Editing a nanobody against a YbjN domain-containing protein

The target, from a Planctomycetota bacterium: MKFREIVDSIAAACNWQVTEEENGSICIEVPTGDDRTQMVLITDDVDIAEQPIVRYWSVIGPSEGIEFRRCLEENCKLAYGAFALKEEQLVLMDTQLVQDADPMEVGASIGNLAAYADRYERDLFEVDKY

The starting nanobody: QVKLEESGGGLVQAGGSLRLSCAASGSLDRIHSIGWFRQAPGKEREFVADITRKLGVRYYADSVKGRFTIYRDNYKNTVYLQMNSLKPEDTAVYYCNAYDLDADVHYWGQGTQVTVSS

The two are predicted to dock like this:
Amino acid sequence: MKFREIVDSIAAACNWQVTEEENGSICIEVPTGDDRTQMVLITDDVDIAEQPIVRYWSVIGPSEGIEFRRCLEENCKLAYGAFALKEEQLVLMDTQLVQDADPMEVGASIGNLAAYADRYERDLFEVDKY
Amino acid sequence: QVKLEESGGGLVQAGGSLRLSCAASGSLDRIHSIGWFRQAPGKEREFVADITRKLGVRYYADSVKGRFTIYRDNYKNTVYLQMNSLKPEDTAVYYCNAYDLDADVHYWGQGTQVTVSS
């Protein structure tokens, strides 16, 4: 089964909105509760052996003011993905071989990255001071 | 259950400094942020500062920006409020607060008195 067919199947089953960028990247809008959604971007790459991989990305927000030591400590707790810096943004990133992809693994990566990123974004919310 | 123990309050001259400490213990997994509120006689309790637990993002009330600094100990669940350039209007009981954002629940310490004399 082609990777894109797996993504489309999981998105249909989960009622996730899928769009495609001009460069072929896949954007998935994942509902995360309370009328919020979290975007997961999927991009193509290759590993050192030139095997096709995908990278999953989900943006948390601007990296200024964030304690990166805490991000590194949190990496030890994450079942999926890890914190990374991308173009001055704090992101969660995960990687997968295309040949080993199946619907459960792909769905788990998208869903968990979205849920984790949404949860960490709450640190950037301006909470009612009261 | 969350327990908060404050210390470091006292009497200080205007322009002076104090450092408040809040030691947090108990079930902290759900706690979004730990920080400080204060209450002066005859006034409502007001937000002073907090720091988020996961990413360490700091927030301050406008009235204390540039004078107060919140930070935490990497080894302990202890949050500090460094108060510099103190003014008589900073006189209040300062309460440590732990906030569970998802449940919209606040946990409070017993408070510590800060008195700034002119």

The site combines helical residues (including Arg70, Glu74, Tyr120, Asp123 and Leu124), the strand residue Phe83, and loops spanning Glu64 to Glu67 and Val127 to Tyr130. Numbering runs sequentially along each chain, without an antibody scheme. All structures and outcomes here are model predictions, untested by experiment.

Each trial edits the best design so far, called the reference. Edited residues are the binder's, and the residues they contact are the target's.

1. Lysine 54 to glutamine in CDR2, with aspartate 102 to glutamine in CDR3. Lys54 rests on Tyr120 and has a backbone hydrogen bond with Asp123, while Asp102 forms a salt bridge with Arg122. If these edits are made, predicted binding is far worse, with no reliable pose. Losing the salt bridge may matter, but neither edit is tested alone.

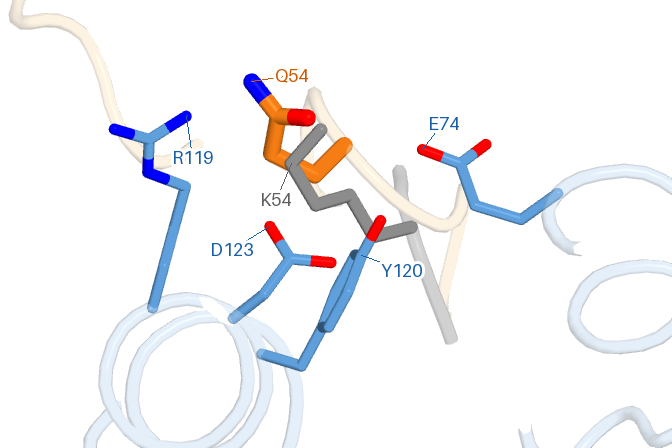
Lysine 54 to glutamine near Tyr120 and Asp123, with the old side chain gray, the new one orange and target residues blue. The close-ups each come from a single predicted structure, whose polar contacts are dashed; a bond that most other predictions lack is treated as absent in the text.

2. Lysine 54 to leucine, with histidine 106 to aspartate in CDR3. Lys54 touches Tyr120 and Asp123; His106 has no lasting contact. The outcome is no real change in predicted binding. Leu54 lies against Arg119 and Tyr120, with backbone hydrogen bonds to Arg70 and Asp123, and Asp106 stays clear. The lysine's charge seems dispensable here.

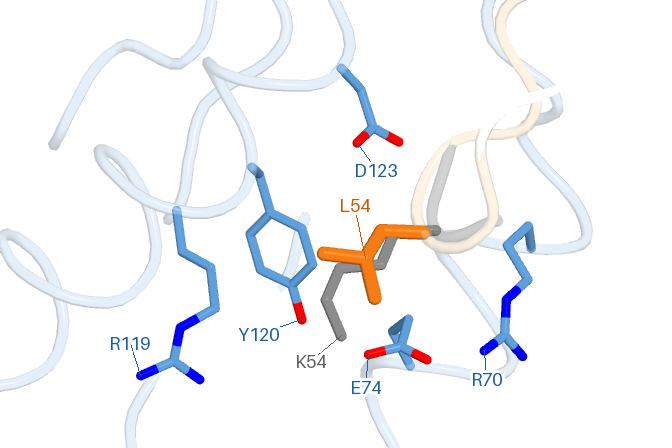
Lysine 54 to leucine among Arg70, Arg119, Tyr120 and Asp123.

3. Isoleucine 51 to valine in CDR2, with leucine 101 to phenylalanine in CDR3. Ile51 grazes Glu67, and Leu101 sits against Arg122 and Val127. Edited this way, the binder is expected to bind about as strongly. Val51 makes no steady contact, while Phe101 keeps leucine's partners and adds Phe125. That surface apparently accepts a larger hydrophobic group without rewarding it.

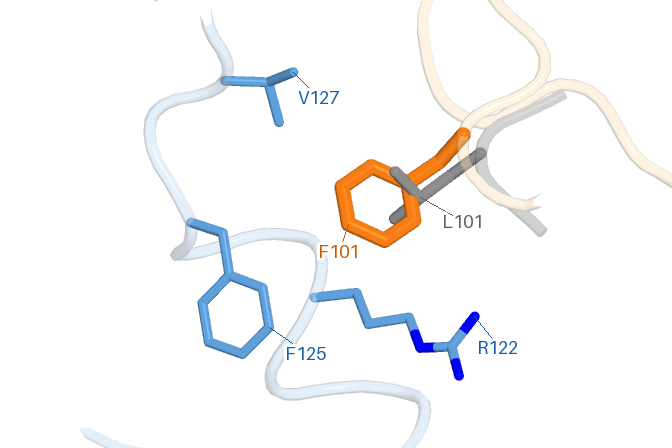
Leucine 101 to phenylalanine beside Arg122, Phe125 and Val127.

4. Leucine 101 to arginine, replacing the side chain that meets Arg122 and Val127. The computed call is binding greatly weakened relative to the reference, and no dependable pose emerges. A positive charge probably suits neither the target's positive Arg122 nor its nonpolar Val127.

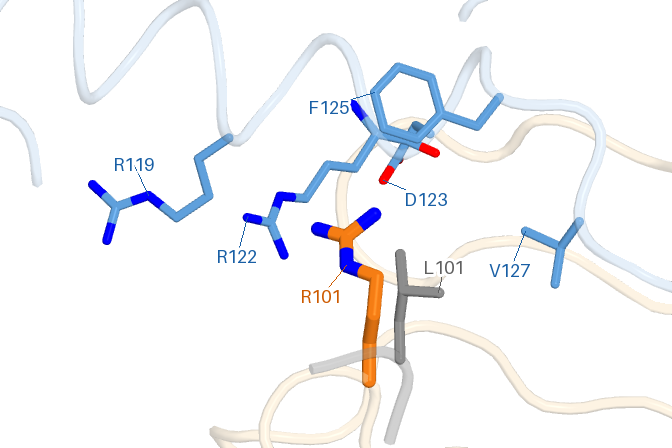
Leucine 101 to arginine, laid onto the earlier design's pose, near Arg122 and Val127.

5. Lysine 54 to leucine, with leucine 101 to arginine. The old residues touch Tyr120 and Asp123, and Arg122 and Val127, respectively. If you make both edits, predicted binding goes down, and the pose is uncertain. Arg101 is the likely cause, since it hurts alone and Leu54 is tolerated in trial 2.

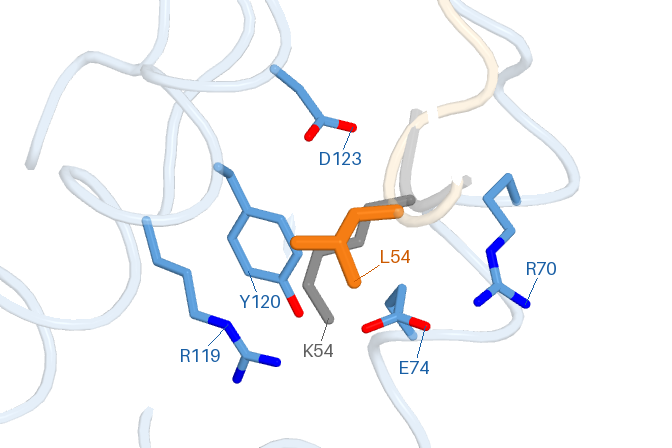
Lysine 54 to leucine near Arg70, Glu74, Tyr120 and Asp123.

6. Leucine 55 to isoleucine in CDR2, with leucine 101 to alanine. Leu55 nestles among Ile66, Phe83, Tyr120 and Asp123, and its backbone bonds to Glu67 and Asp123; Leu101 covers Arg122 and Val127. This variant is predicted to lower affinity sharply, with no convincing pose. Isoleucine branches closer to the backbone and may fit the pocket poorly, while alanine offers little surface. Either could be responsible.

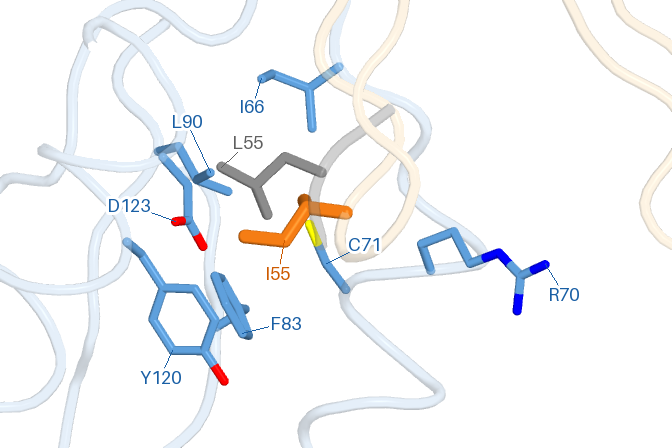
Leucine 55 to isoleucine among Ile66, Phe83, Tyr120 and Asp123.

7. Valine 57 to leucine in CDR2, where Val57 leans on Asp123. With this edit, the binder is expected to bind far worse, and the model cannot place it reliably. Leucine's shape may not suit this arrangement of the loop, though the contacts do not explain so large a drop.

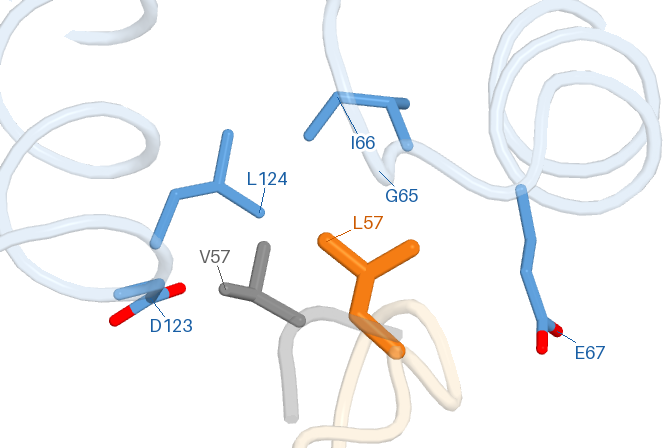
Valine 57 to leucine near Ile66, Asp123 and Leu124.

8. Arginine 53 to tyrosine in CDR2, with leucine 55 to phenylalanine. Arg53 only brushes Arg70 and Asp123, and Leu55 occupies the pocket by Phe83 and Tyr120. The outcome is a large predicted loss of binding, without a trustworthy pose. Two rigid rings may crowd the loop, but their effects cannot be separated.

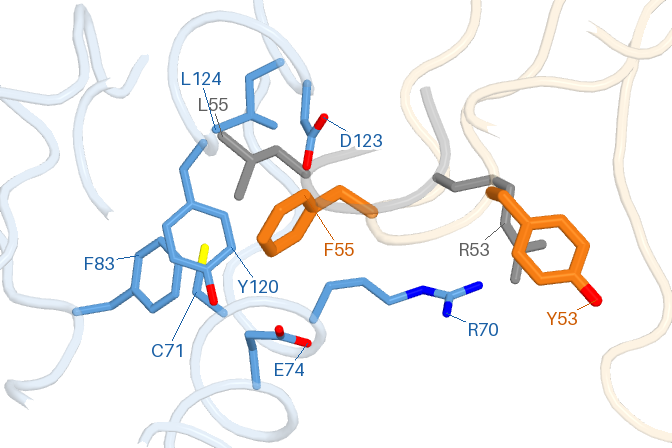
Arginine 53 to tyrosine and leucine 55 to phenylalanine near Arg70, Phe83, Tyr120 and Asp123.

9. Arginine 53 to glycine, with valine 57 to serine. Arg53 lightly touches Arg70 and Asp123, and Val57 rests on Asp123. So edited, the binder is predicted to bind more strongly, and this becomes the reference. Gly53 skims Asp123 and Leu124, and Ser57 sits against Leu124. Elsewhere in the binder, His32 gains hydrogen bonds to Asp123 and contact with Val127, Thr52 loses its bond to Asp123, and Phe37 and Phe47 leave Lys129. Such scattered changes suggest that the smaller residues let the binder reseat itself.

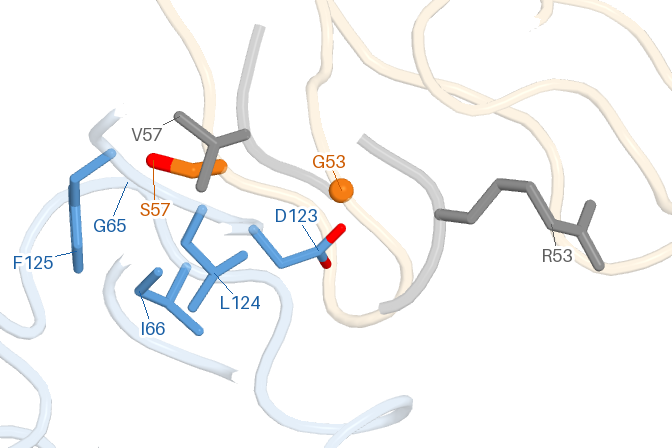
Arginine 53 to glycine and valine 57 to serine near Asp123, Leu124 and Phe125.

10. Leucine 101 to isoleucine, where Leu101 now touches only Val127. The computed call is binding essentially unchanged relative to the reference. Ile101 makes the same contact, so hydrophobic character seems to matter more here than exact shape.

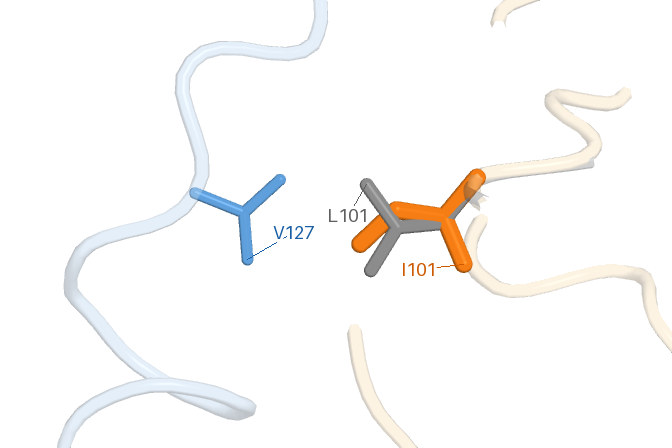
Leucine 101 to isoleucine beside Val127.

11. Glycine 53 to alanine, where Gly53 just reaches Asp123 and Leu124. If you make this edit, predicted binding falls steeply and no credible pose remains. The reseated loop may lack room for a methyl group, or need a backbone shape that favors glycine. The starting design presumably houses arginine here because it sits differently.

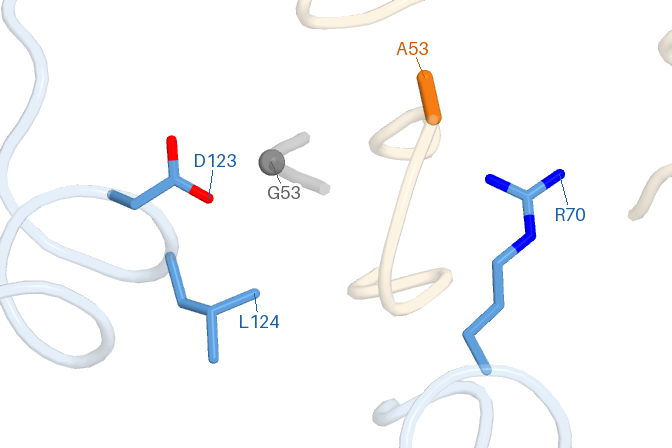
Glycine 53 to alanine, laid onto the earlier design's pose, near Arg70, Asp123 and Leu124.

12. Aspartate 50 to glutamine, with arginine 58 to valine, both in CDR2. Asp50 forms a salt bridge with Lys129 and a hydrogen bond with Tyr130; Arg58 bonds to the backbone of Gly65 and pairs with Glu67. This variant is predicted to be strongly affinity-lowering, with no settled pose. Removing two salt bridges together is a plausible cause, though each one's share is unknown.

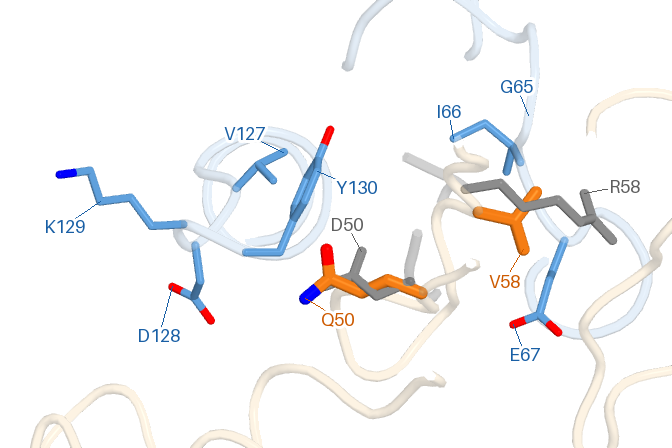
Aspartate 50 to glutamine and arginine 58 to valine near Gly65, Glu67, Lys129 and Tyr130.

13. Serine 57 to glutamine, with tyrosine 59 to glutamate in CDR2. Ser57 touches Leu124, and Tyr59 hydrogen-bonds to that residue's backbone. If both edits are made, the binder is expected to bind better, and they carry forward. Gln57 bonds to the backbone of Glu64 and lies against Gly65, Ile66 and Phe125, while Glu59 forms a salt bridge with Lys129. Both the broader packing and the new charge pair could contribute.

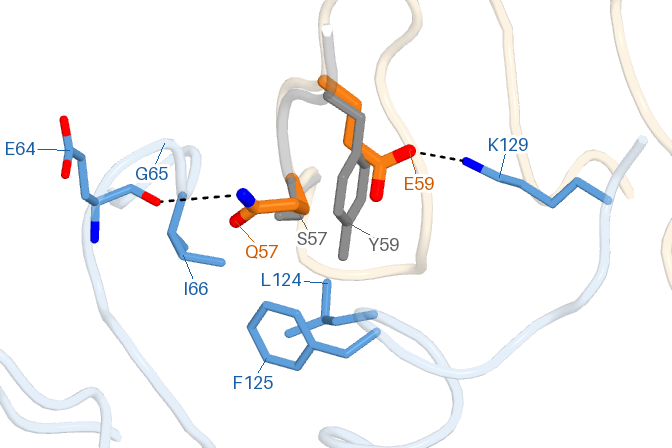
Serine 57 to glutamine and tyrosine 59 to glutamate near Glu64, Ile66, Phe125 and Lys129.

14. Serine 33 to asparagine in CDR1, with leucine 55 to methionine. Ser33 grazes Lys129 and Tyr130, and Leu55 is now surrounded by Cys71, Glu74, Phe83, Tyr120 and Leu124. The outcome is a large loss of predicted binding, with no reliable placement. Asparagine may crowd the target's tail, or methionine may suit the pocket less well.

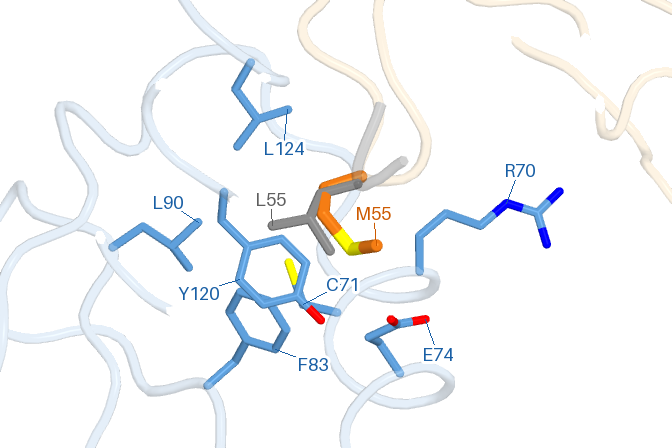
Leucine 55 to methionine among Cys71, Glu74, Phe83, Tyr120 and Leu124.

15. Glutamine 57 to valine, where Gln57 bonds to Glu64 and touches Gly65, Ile66 and Phe125. With this edit, the binder is predicted to bind more strongly, giving a new reference. Val57 gives up the hydrogen bond, keeps the other contacts and adds Leu124, while the binder's Lys54 stops packing against Glu74. A compact nonpolar side chain probably suits this largely hydrophobic patch better than an amide.

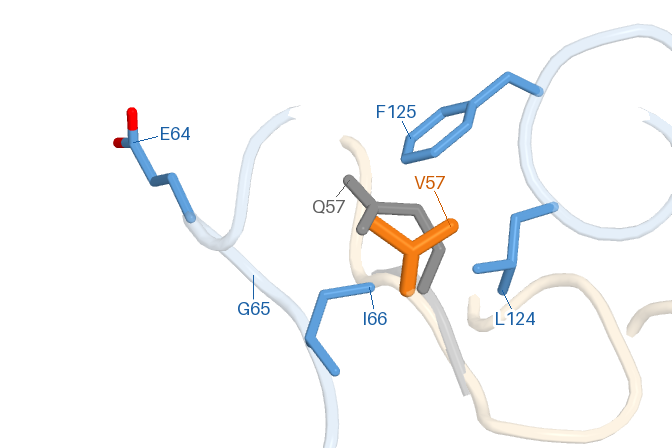
Glutamine 57 to valine among Gly65, Ile66, Leu124 and Phe125.

16. Leucine 55 to methionine, alone, in the pocket of Cys71, Glu74, Phe83, Tyr120 and Leu124. The computed call is binding weakened relative to the reference. Met55 keeps all those neighbors and also reaches Arg70, so lost contacts do not explain it. Methionine's flexibility may cost more than the added reach earns.

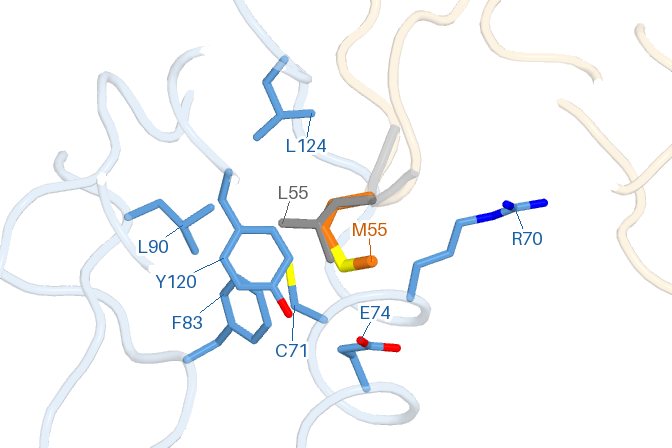
Leucine 55 to methionine near Arg70, Cys71, Phe83, Tyr120 and Leu124.

17. Threonine 52 to valine in CDR2, with arginine 58 to leucine. Thr52 touches and hydrogen-bonds to Lys129; Arg58 rests on Gly65, bonding backbone to backbone. If you make these edits, predicted binding goes down. Val52 still touches Lys129 but has no hydroxyl to bond with it. Leu58 keeps the Gly65 contacts, yet the binder's Val57 slips off Gly65 and Phe125. The lost bond and looser packing may both matter.

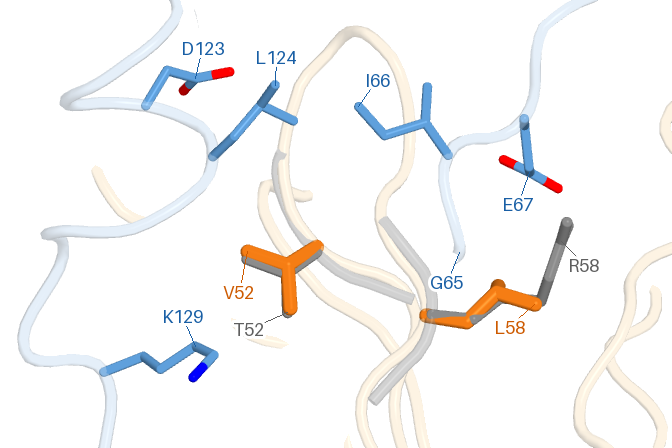
Threonine 52 to valine and arginine 58 to leucine near Gly65, Ile66 and Lys129.

The best design overall comes from trial 15: QVKLEESGGGLVQAGGSLRLSCAASGSLDRIHSIGWFRQAPGKEREFVADITGKLGVREYADSVKGRFTIYRDNYKNTVYLQMNSLKPEDTAVYYCNAYDLDADVHYWGQGTQVTVSS

It differs from the start only by arginine 53 to glycine and tyrosine 59 to glutamate, since position 57 returns to valine. Its predicted binding is far better than the start's, with moderate confidence in the modelled interface.

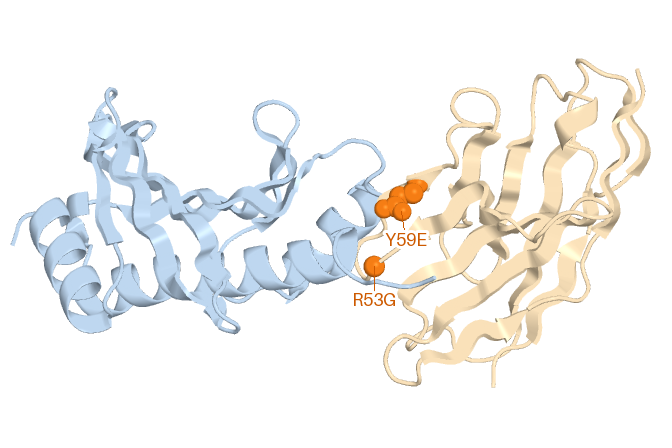
The final complex, with the target pale blue, the binder pale orange and side chains that differ from the start as orange spheres.

The predictions favor an interface carried by the binder's CDR2: leucine at 55 in the pocket by the target's Phe83 and Tyr120, valine at 57 against Ile66, Leu124 and Phe125, and glycine at 53. They favor meeting the target's Lys129 with acidic side chains at 50 and 59 and a hydroxyl at 52, and keeping arginine at 58, although these positions are only edited in pairs. Outside CDR2, the binder's His32 bonds to Asp123, and position 101 suits a sizeable hydrophobic residue against Val127. The predictions argue against arginine at 101, leucine at 57 in the starting loop, replacing Leu55, and adding even a methyl group to Gly53.